# Designing a nanobody against the Rz1-like lysis protein LysC

The target is the Rz1-like lysis system protein LysC from *Desulfovibrio*.

Target sequence: TWKKGLRNAELCLVMSSMTAIFGCSHPAPQPAVITPPRVLLEPCAEPQNSGATLELLKAGDTEGAALAHVRYAIAVREAMALCNSRLSAIRLYYDGMEEVLRE

Starting nanobody, numbered sequentially rather than by an antibody scheme: QVQLVESGGGLVQAGGSLKVSCAASGRTRSIFFTAWFRQAPGKEREFVSGIFADGLLIYADSVKGRFTISRDNTKNTVSLQMDSLKPEDTAVYYCAAARLPSGDLSDPEEYNYWGQGTQVTVSS

This is the structural model for those sequences.
Amino acid sequence: TWKKGLRNAELCLVMSSMTAIFGCSHPAPQPAVITPPRVLLEPCAEPQNSGATLELLKAGDTEGAALAHVRYAIAVREAMALCNSRLSAIRLYYDGMEEVLRE
Amino acid sequence: QVQLVESGGGLVQAGGSLKVSCAASGRTRSIFFTAWFRQAPGKEREFVSGIFADGLLIYADSVKGRFTISRDNTKNTVSLQMDSLKPEDTAVYYCAAARLPSGDLSDPEEYNYWGQGTQVTVSS
């Protein structure tokens, strides 16, 4: 992580008992690549359209088809809300990273 | 800089309910993710549930449907309501908080701050 990457840049201090202080060449600090937790980066869920609505319409069951469509629409809305929440969390992650870097 | 204090643990019979709470103080604005872990005797500390700063919730499969995490921002408190408790839920429950986690949220090393733990015991 960002924290761990910065700690590694101080390898000369770990080697001080071996005269590393004077003759030590630090690697140049490399930019840390800090990414949000991977659970936030998963693809958005895509609820399955099982074809149930269409099959019920073909069978003339208009009420059943309407209910199946409502269930699908609710699943899509919930999936979209979850996906938007993950985008919001990602935005907050980068806002928090700006605060950490200003310290 | 951030202090976490758990409360609410105790003894409860199987099938019962218990609520544990985690009060946060200090520089809590920097917390991105707050989580509950638990540790049964002889076992590793395991992730139970967590909440992101924006309110998104995560649950371990073993507790999904039985446990509910919630947050009260005015009191800086994250709570875990535990219903339908089983003897295997017996553990010390720990509150943990992370500023900028980038790895697996189930990994305890991702967390900057830990509470002292509160014992939950479920008897049969």

All structures and binding outcomes here are computed predictions, and none has been checked by experiment.

## Around the target's P37–L40 stretch

Q: What does I58N+D104E do to the starting nanobody?

A: The modelled interface improves, and this variant becomes the parent sequence, the one that later replacements build on and are judged against. In CDR3, D104 has no lasting contact, whereas the longer E104 reaches target R38 and forms a salt bridge. In CDR2, I58 rests against target V39, which N58 only grazes. The new charge pair plausibly outweighs the lost packing, though the replacements are not tested separately.

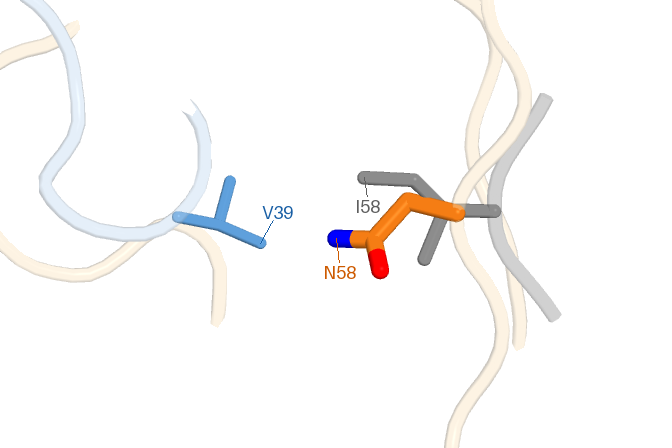
I58N beside target V39, with the old side chain gray, the new one orange and target residues blue. Throughout, dashed lines are the polar contacts of just the one model drawn; the discussion ignores those that don't recur across predictions.

Q: How does G103Y, in CDR3, fare?

A: It is expected to hurt and is dropped. Binder G103 hydrogen-bonds to target R38, backbone to backbone, but with tyrosine the nanobody cannot be placed reliably. A large ring may be hard to accommodate where the two main chains run so close.

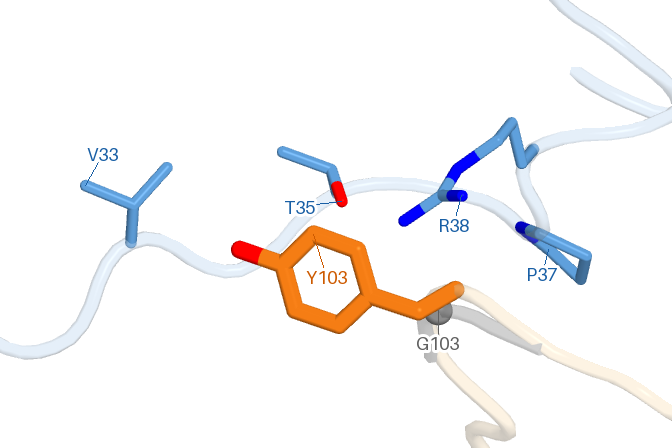
G103Y with target V33, T35, P37 and R38.

Q: What follows from D54S+L105F?

A: The modelled interaction gets much weaker, so the parent sequence stays. In CDR2, D54 hydrogen-bonds to target S88 and the A89 backbone and touches L92, while L105 in CDR3 lies against target P37. The variant has no dependable binding geometry. Serine may be too short to reach the helix, or phenylalanine too bulky beside the proline.

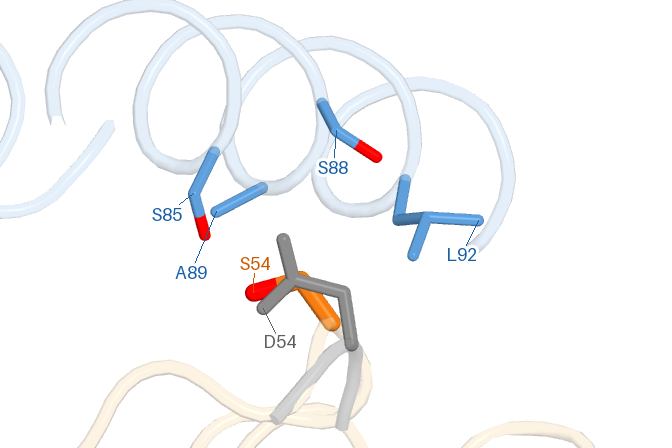
D54S with target S85, S88, A89 and L92.

Q: What happens with F32W+E110V?

A: Predicted binding is essentially unchanged, and neither replacement is kept. In CDR1, W32 covers the same hydrophobic patch as phenylalanine (target P37, L40, A89, L92 and Y93) and adds a hydrogen bond to the A89 backbone. V110 gives up a faint touch on target T1. Binder L100 gains target G96, but D54 loses its S88 bond and L92 contact, and P101 leaves target P37. Gains and losses appear to cancel.

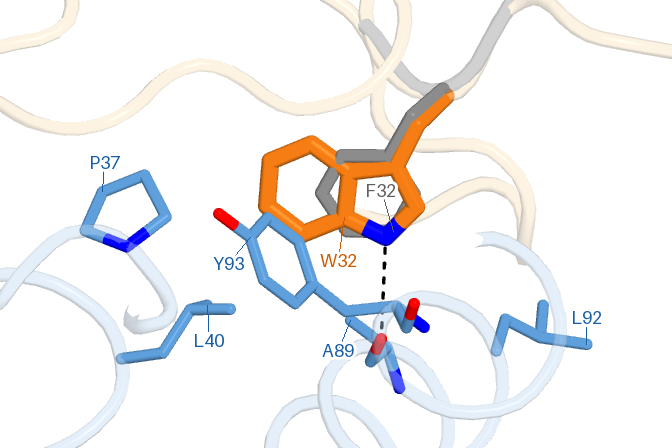
F32W with target P37, L40, A89, L92 and Y93.

## Along the target's C-terminal helix

Q: What is the effect of L56V+R99K?

A: The pair is predicted to diminish binding sharply and is discarded. In the parent sequence, CDR2's L56 leans on target S85 and R86, and CDR3's R99 forms a salt bridge with target E103. The variant's position on the target is uncertain. Both replacements look conservative, but each shortens a side chain, so lost reach is a possible cause.

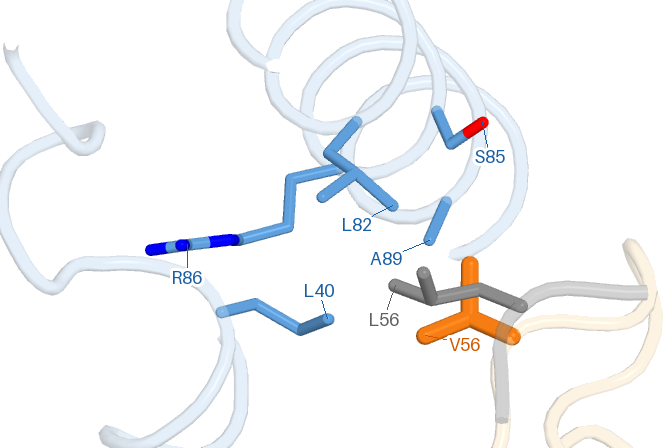
L56V with target L40, L82, S85, R86 and A89.

Q: How does the nanobody respond to R99E+G103L?

A: The modelled interface deteriorates severely, with no trustworthy arrangement of the complex, and the parent sequence stands. Glutamate at binder position 99 would put a negative charge where arginine pairs with target E103. Leucine would add bulk where binder G103 meets the backbone of target R38. Repulsion, crowding or both could be responsible.

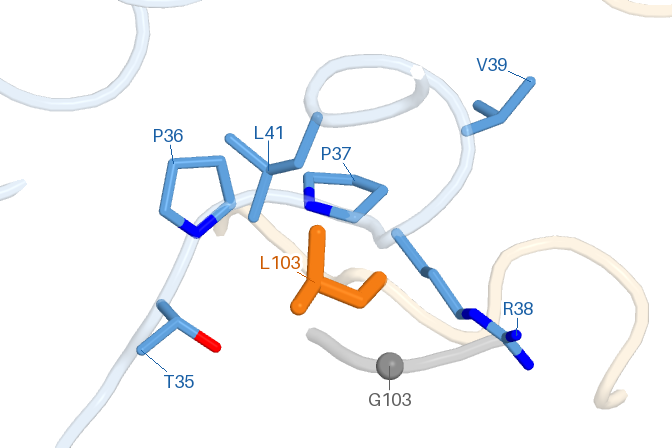
G103L, laid onto the earlier design's pose, with target T35, P36, P37, R38, V39 and L41.

Q: What comes of S30N+N112D?

A: The pair is predicted to boost binding and joins the parent sequence. Neither original residue holds a stable contact. Now N30 in CDR1 sits against target E99 and V100 and hydrogen-bonds to E103, while D112 in CDR3 forms a salt bridge with target K3. Binder L100 also gains a backbone hydrogen bond to target W2 and packing against target L101, and binder L105 reaches target V39, although D54 loses its bond to target S88. Matching idle positions to nearby target charges probably contributes, but the credit cannot be divided.

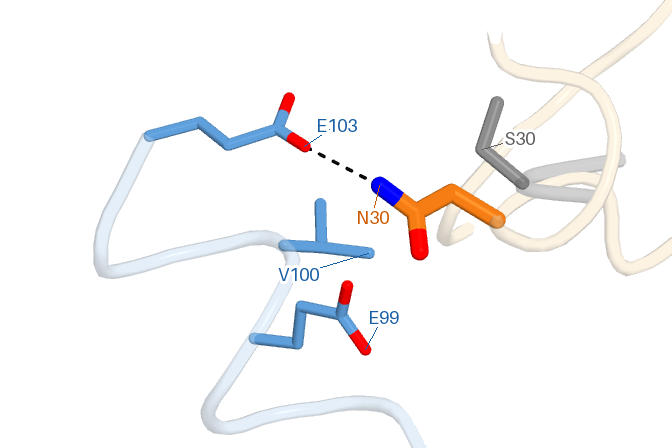
S30N with target E99, V100 and E103.

Q: What does L100N do in CDR3?

A: The predicted effect is strongly negative, and leucine is retained. Binder L100 nestles among target W2, Y93, M97, V100 and L101, with its backbone bonded to W2. With asparagine, no convincing complex emerges. Since the two side chains are similar in size, the likely problem is a polar amide in hydrophobic surroundings.

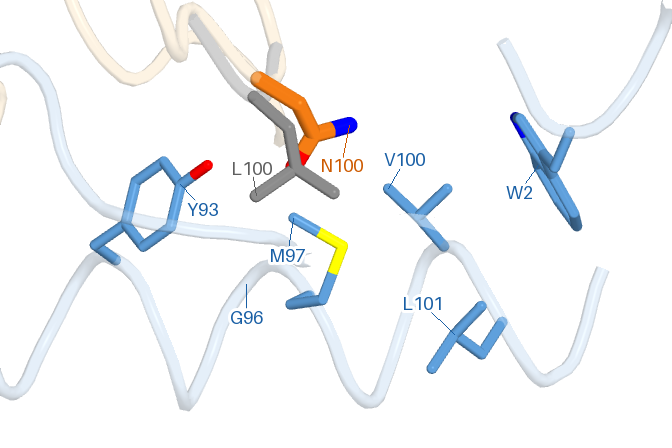
L100N with target W2, Y93, G96, M97, V100 and L101.

Q: And D54N, in CDR2?

A: The modelled interaction gets stronger, so N54 is carried forward. In the parent sequence, D54 hydrogen-bonds to the backbone of target A89 and touches A89 and L92. N54 keeps the A89 packing and bonds instead to target S88 and the S85 backbone, while binder L105 slips off target V39. Unlike a charged aspartate, asparagine can both donate and accept hydrogen bonds, which may suit this uncharged part of the helix.

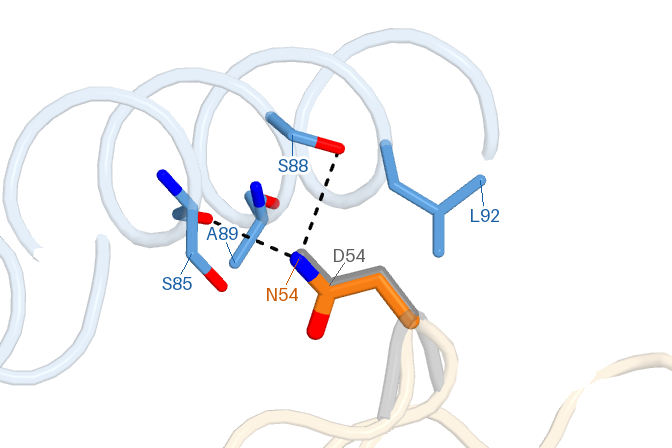
D54N with target S85, S88, A89 and L92.

Q: Where does R29H+N54L lead?

A: This combination is expected to hurt and is set aside. In CDR1, the salt bridge from R29 to target E99 becomes a hydrogen bond from histidine. L54 lies against target S88 and L92 but cannot reproduce asparagine's hydrogen bonds to S85 and S88. Either change could matter, though position 54 is the stronger suspect because it loses its polar contacts altogether.

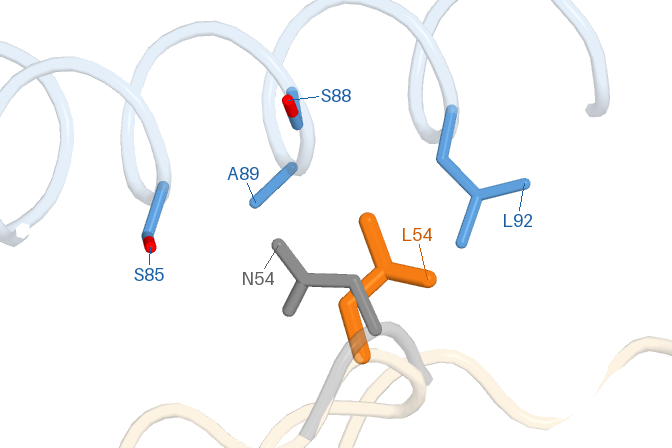
N54L with target S85, S88, A89 and L92.

## CDR1 and the middle of CDR3

Q: What does N30R change?

A: The predicted effect is neutral, and the parent sequence keeps asparagine. Binder N30 hydrogen-bonds to target E103, whereas R30 forms salt bridges with E99 and E103 and lies along E99. Binder R27, R29 and R99 already pair with these glutamates, so another positive charge may have little to add.

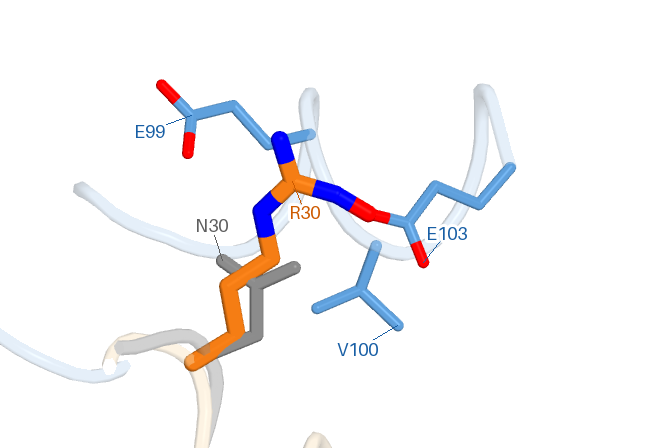
N30R with target E99, V100 and E103.

Q: How does P101L turn out?

A: The modelled interface deteriorates, so proline stays. Leucine still touches target P37, but the backbone hydrogen bond from binder position 101 to target Y93 disappears. Binder L105 regains target V39, yet F32 loses target L40 and A89, and N30 loses its bond to target E103. These scattered changes suggest that the rigid proline shapes CDR3 in a way that also helps seat CDR1.

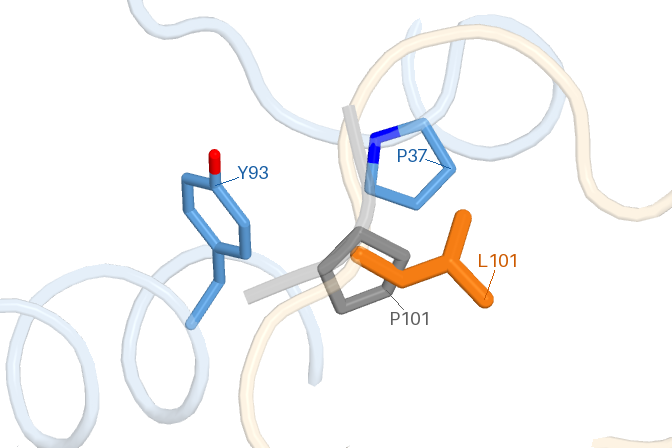
P101L with target P37 and Y93.

Q: What is the result of R29Y?

A: The modelled interaction holds about steady, and the replacement is not adopted. Binder R29 forms a salt bridge with target E99, while tyrosine simply rests against that residue. This charge pair therefore seems replaceable, which also points toward N54L as the costlier half of R29H+N54L, without proving it.

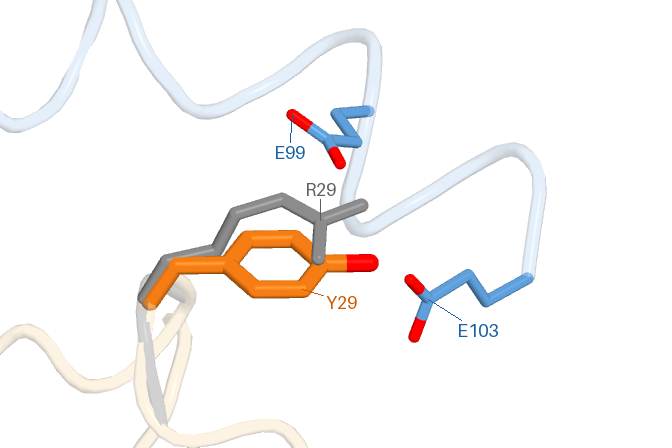
R29Y with target E99 and E103.

Q: What about R27K+L100W?

A: It is predicted to diminish binding, leaving the parent sequence in place. Binder K27 preserves the salt bridge to target E103. W100 keeps target Y93 and M97 and picks up K3 and G96, but loses leucine's contacts with I34, V100 and L101 and the backbone bond to W2. Binder N30 and R99 both let go of target E103, and R99 also leaves V100. The large ring probably fits differently and displaces its neighbours, though R27K may contribute.

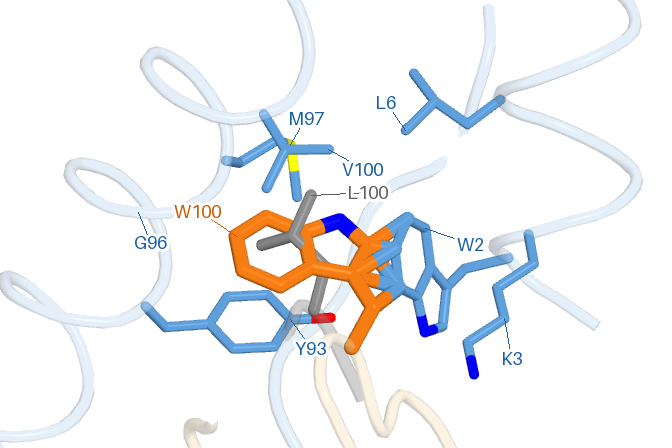
L100W with target W2, K3, L6, Y93, G96, M97 and V100.

Q: What do the replacements F32V+G103Q bring?

A: The modelled interaction becomes far weaker, and both are dropped. Binder V32 has no persistent contact, abandoning the patch of target P37, L40, A89, L92 and Y93 that phenylalanine covers, although binder F52 now reaches A89. Q103 keeps the backbone bond to target R38 and adds another hydrogen bond to it. Position 103 can evidently hold some side chains, so the missing ring at 32 is the likelier cause.

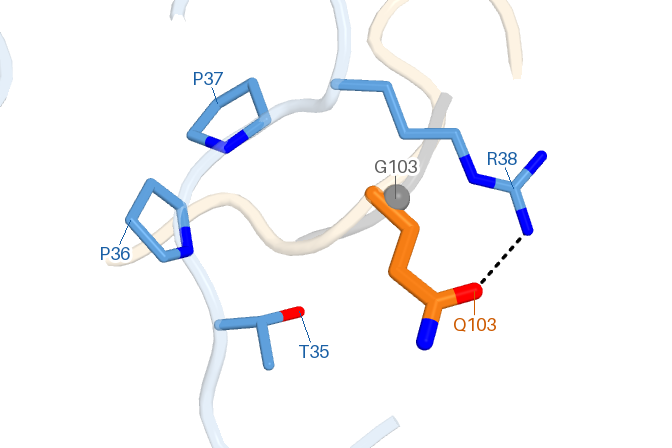
G103Q with target T35, P36, P37 and R38.

## Across the binding loops

Q: How does A53D+L56Y, in CDR2, compare with the parent sequence?

A: The predicted effect is negative, and the pair is not kept. Binder A53 brushes target L92, while D53 finds no regular partner. Y56 retains leucine's packing against target R86, adds a hydrogen bond to it and reaches L40. The contacts alone do not explain the decline, though an unpaired charge near a hydrophobic surface may be costly.

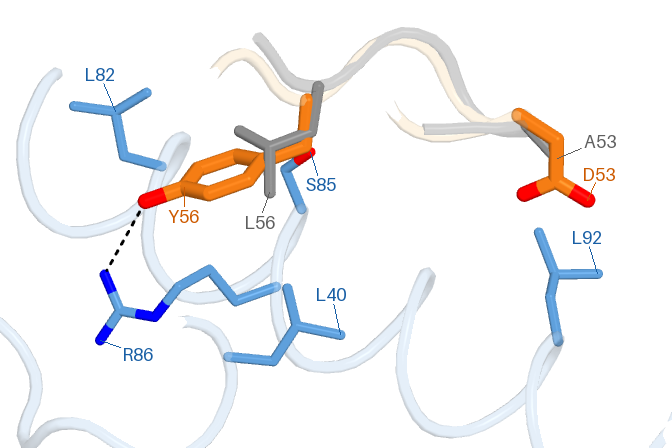
L56Y and A53D with target L40, L82, S85, R86 and L92.

Q: What does S102Y+G103H do to CDR3?

A: It is expected to hurt, so the parent sequence is unchanged. Binder S102 hydrogen-bonds to both the side chain and backbone of target T35. Y102 turns instead to target T1, touching it and bonding to its backbone. H103 only skims target P37 and R38, without glycine's backbone bond. Adjacent rings seem to loosen the loop's close fit along this stretch.

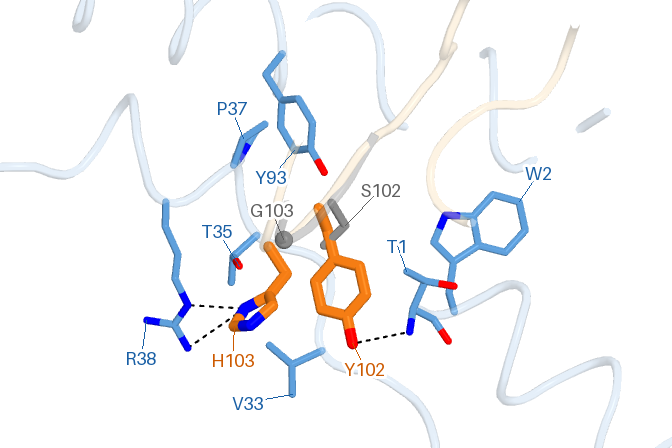
S102Y and G103H with target T1, W2, V33, T35, P37, R38 and Y93.

Q: What happens with N30F+F52I?

A: The modelled interaction weakens, and neither replacement is carried forward. Binder F30 rests on target E99 but cannot make asparagine's hydrogen bond to E103. In CDR2, I52 keeps phenylalanine's contact with target L40 and adds A89. Losing a polar partner for the acidic helix end is a plausible cause, though the smaller residue at 52 may also matter.

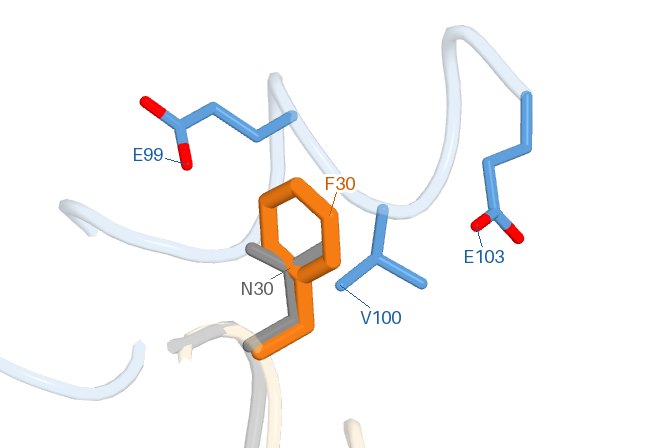
N30F with target E99, V100 and E103.

## The whole interface

The best design overall carries S30N+D54N+I58N+D104E+N112D. It is predicted to bind much better than the starting nanobody, though confidence in its modelled interface is only moderate.

Final sequence: QVQLVESGGGLVQAGGSLKVSCAASGRTRNIFFTAWFRQAPGKEREFVSGIFANGLLNYADSVKGRFTISRDNTKNTVSLQMDSLKPEDTAVYYCAAARLPSGELSDPEEYDYWGQGTQVTVSS

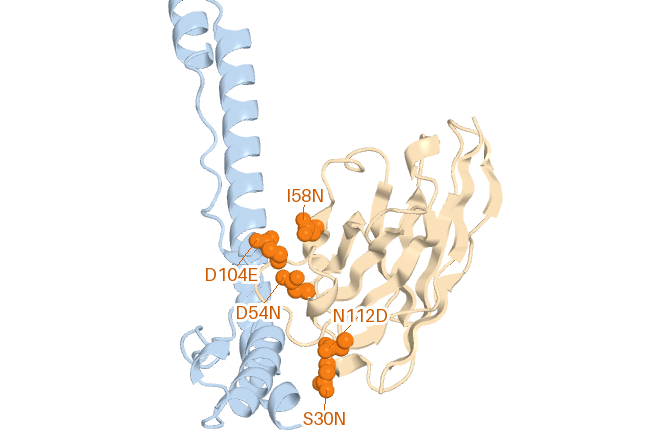
The final complex, with the target pale blue, the binder pale orange and side chains that differ from the start as orange spheres.

The predictions favor a well-fitted hydrophobic centre. Binder position 32 suits an aromatic ring, phenylalanine or tryptophan, over target P37, L40, A89, L92 and Y93. Position 100 suits leucine against target Y93, M97, V100 and L101. Beside it, binder P101, S102 and G103 hydrogen-bond to target Y93, T35 and R38 respectively, and are best left compact.

Around that centre, the models favor complementary polar groups. Binder N54 meets target S85 and S88. Binder R27, N30 and R99 meet target E103, while position 29 is more forgiving. Acidic residues at binder 104 and 112 pair with target R38 and K3, and binder D107 and E109 pair with target K4.

The predictions argue most directly against asparagine at binder position 100, leucine at 101 and tyrosine at 103. Paired replacements also suggest avoiding a small side chain at 32, tryptophan at 100, serine or leucine at 54, and charge reversal at 99. Extra contacts alone do not ensure better predicted binding, particularly when they come at the expense of existing ones.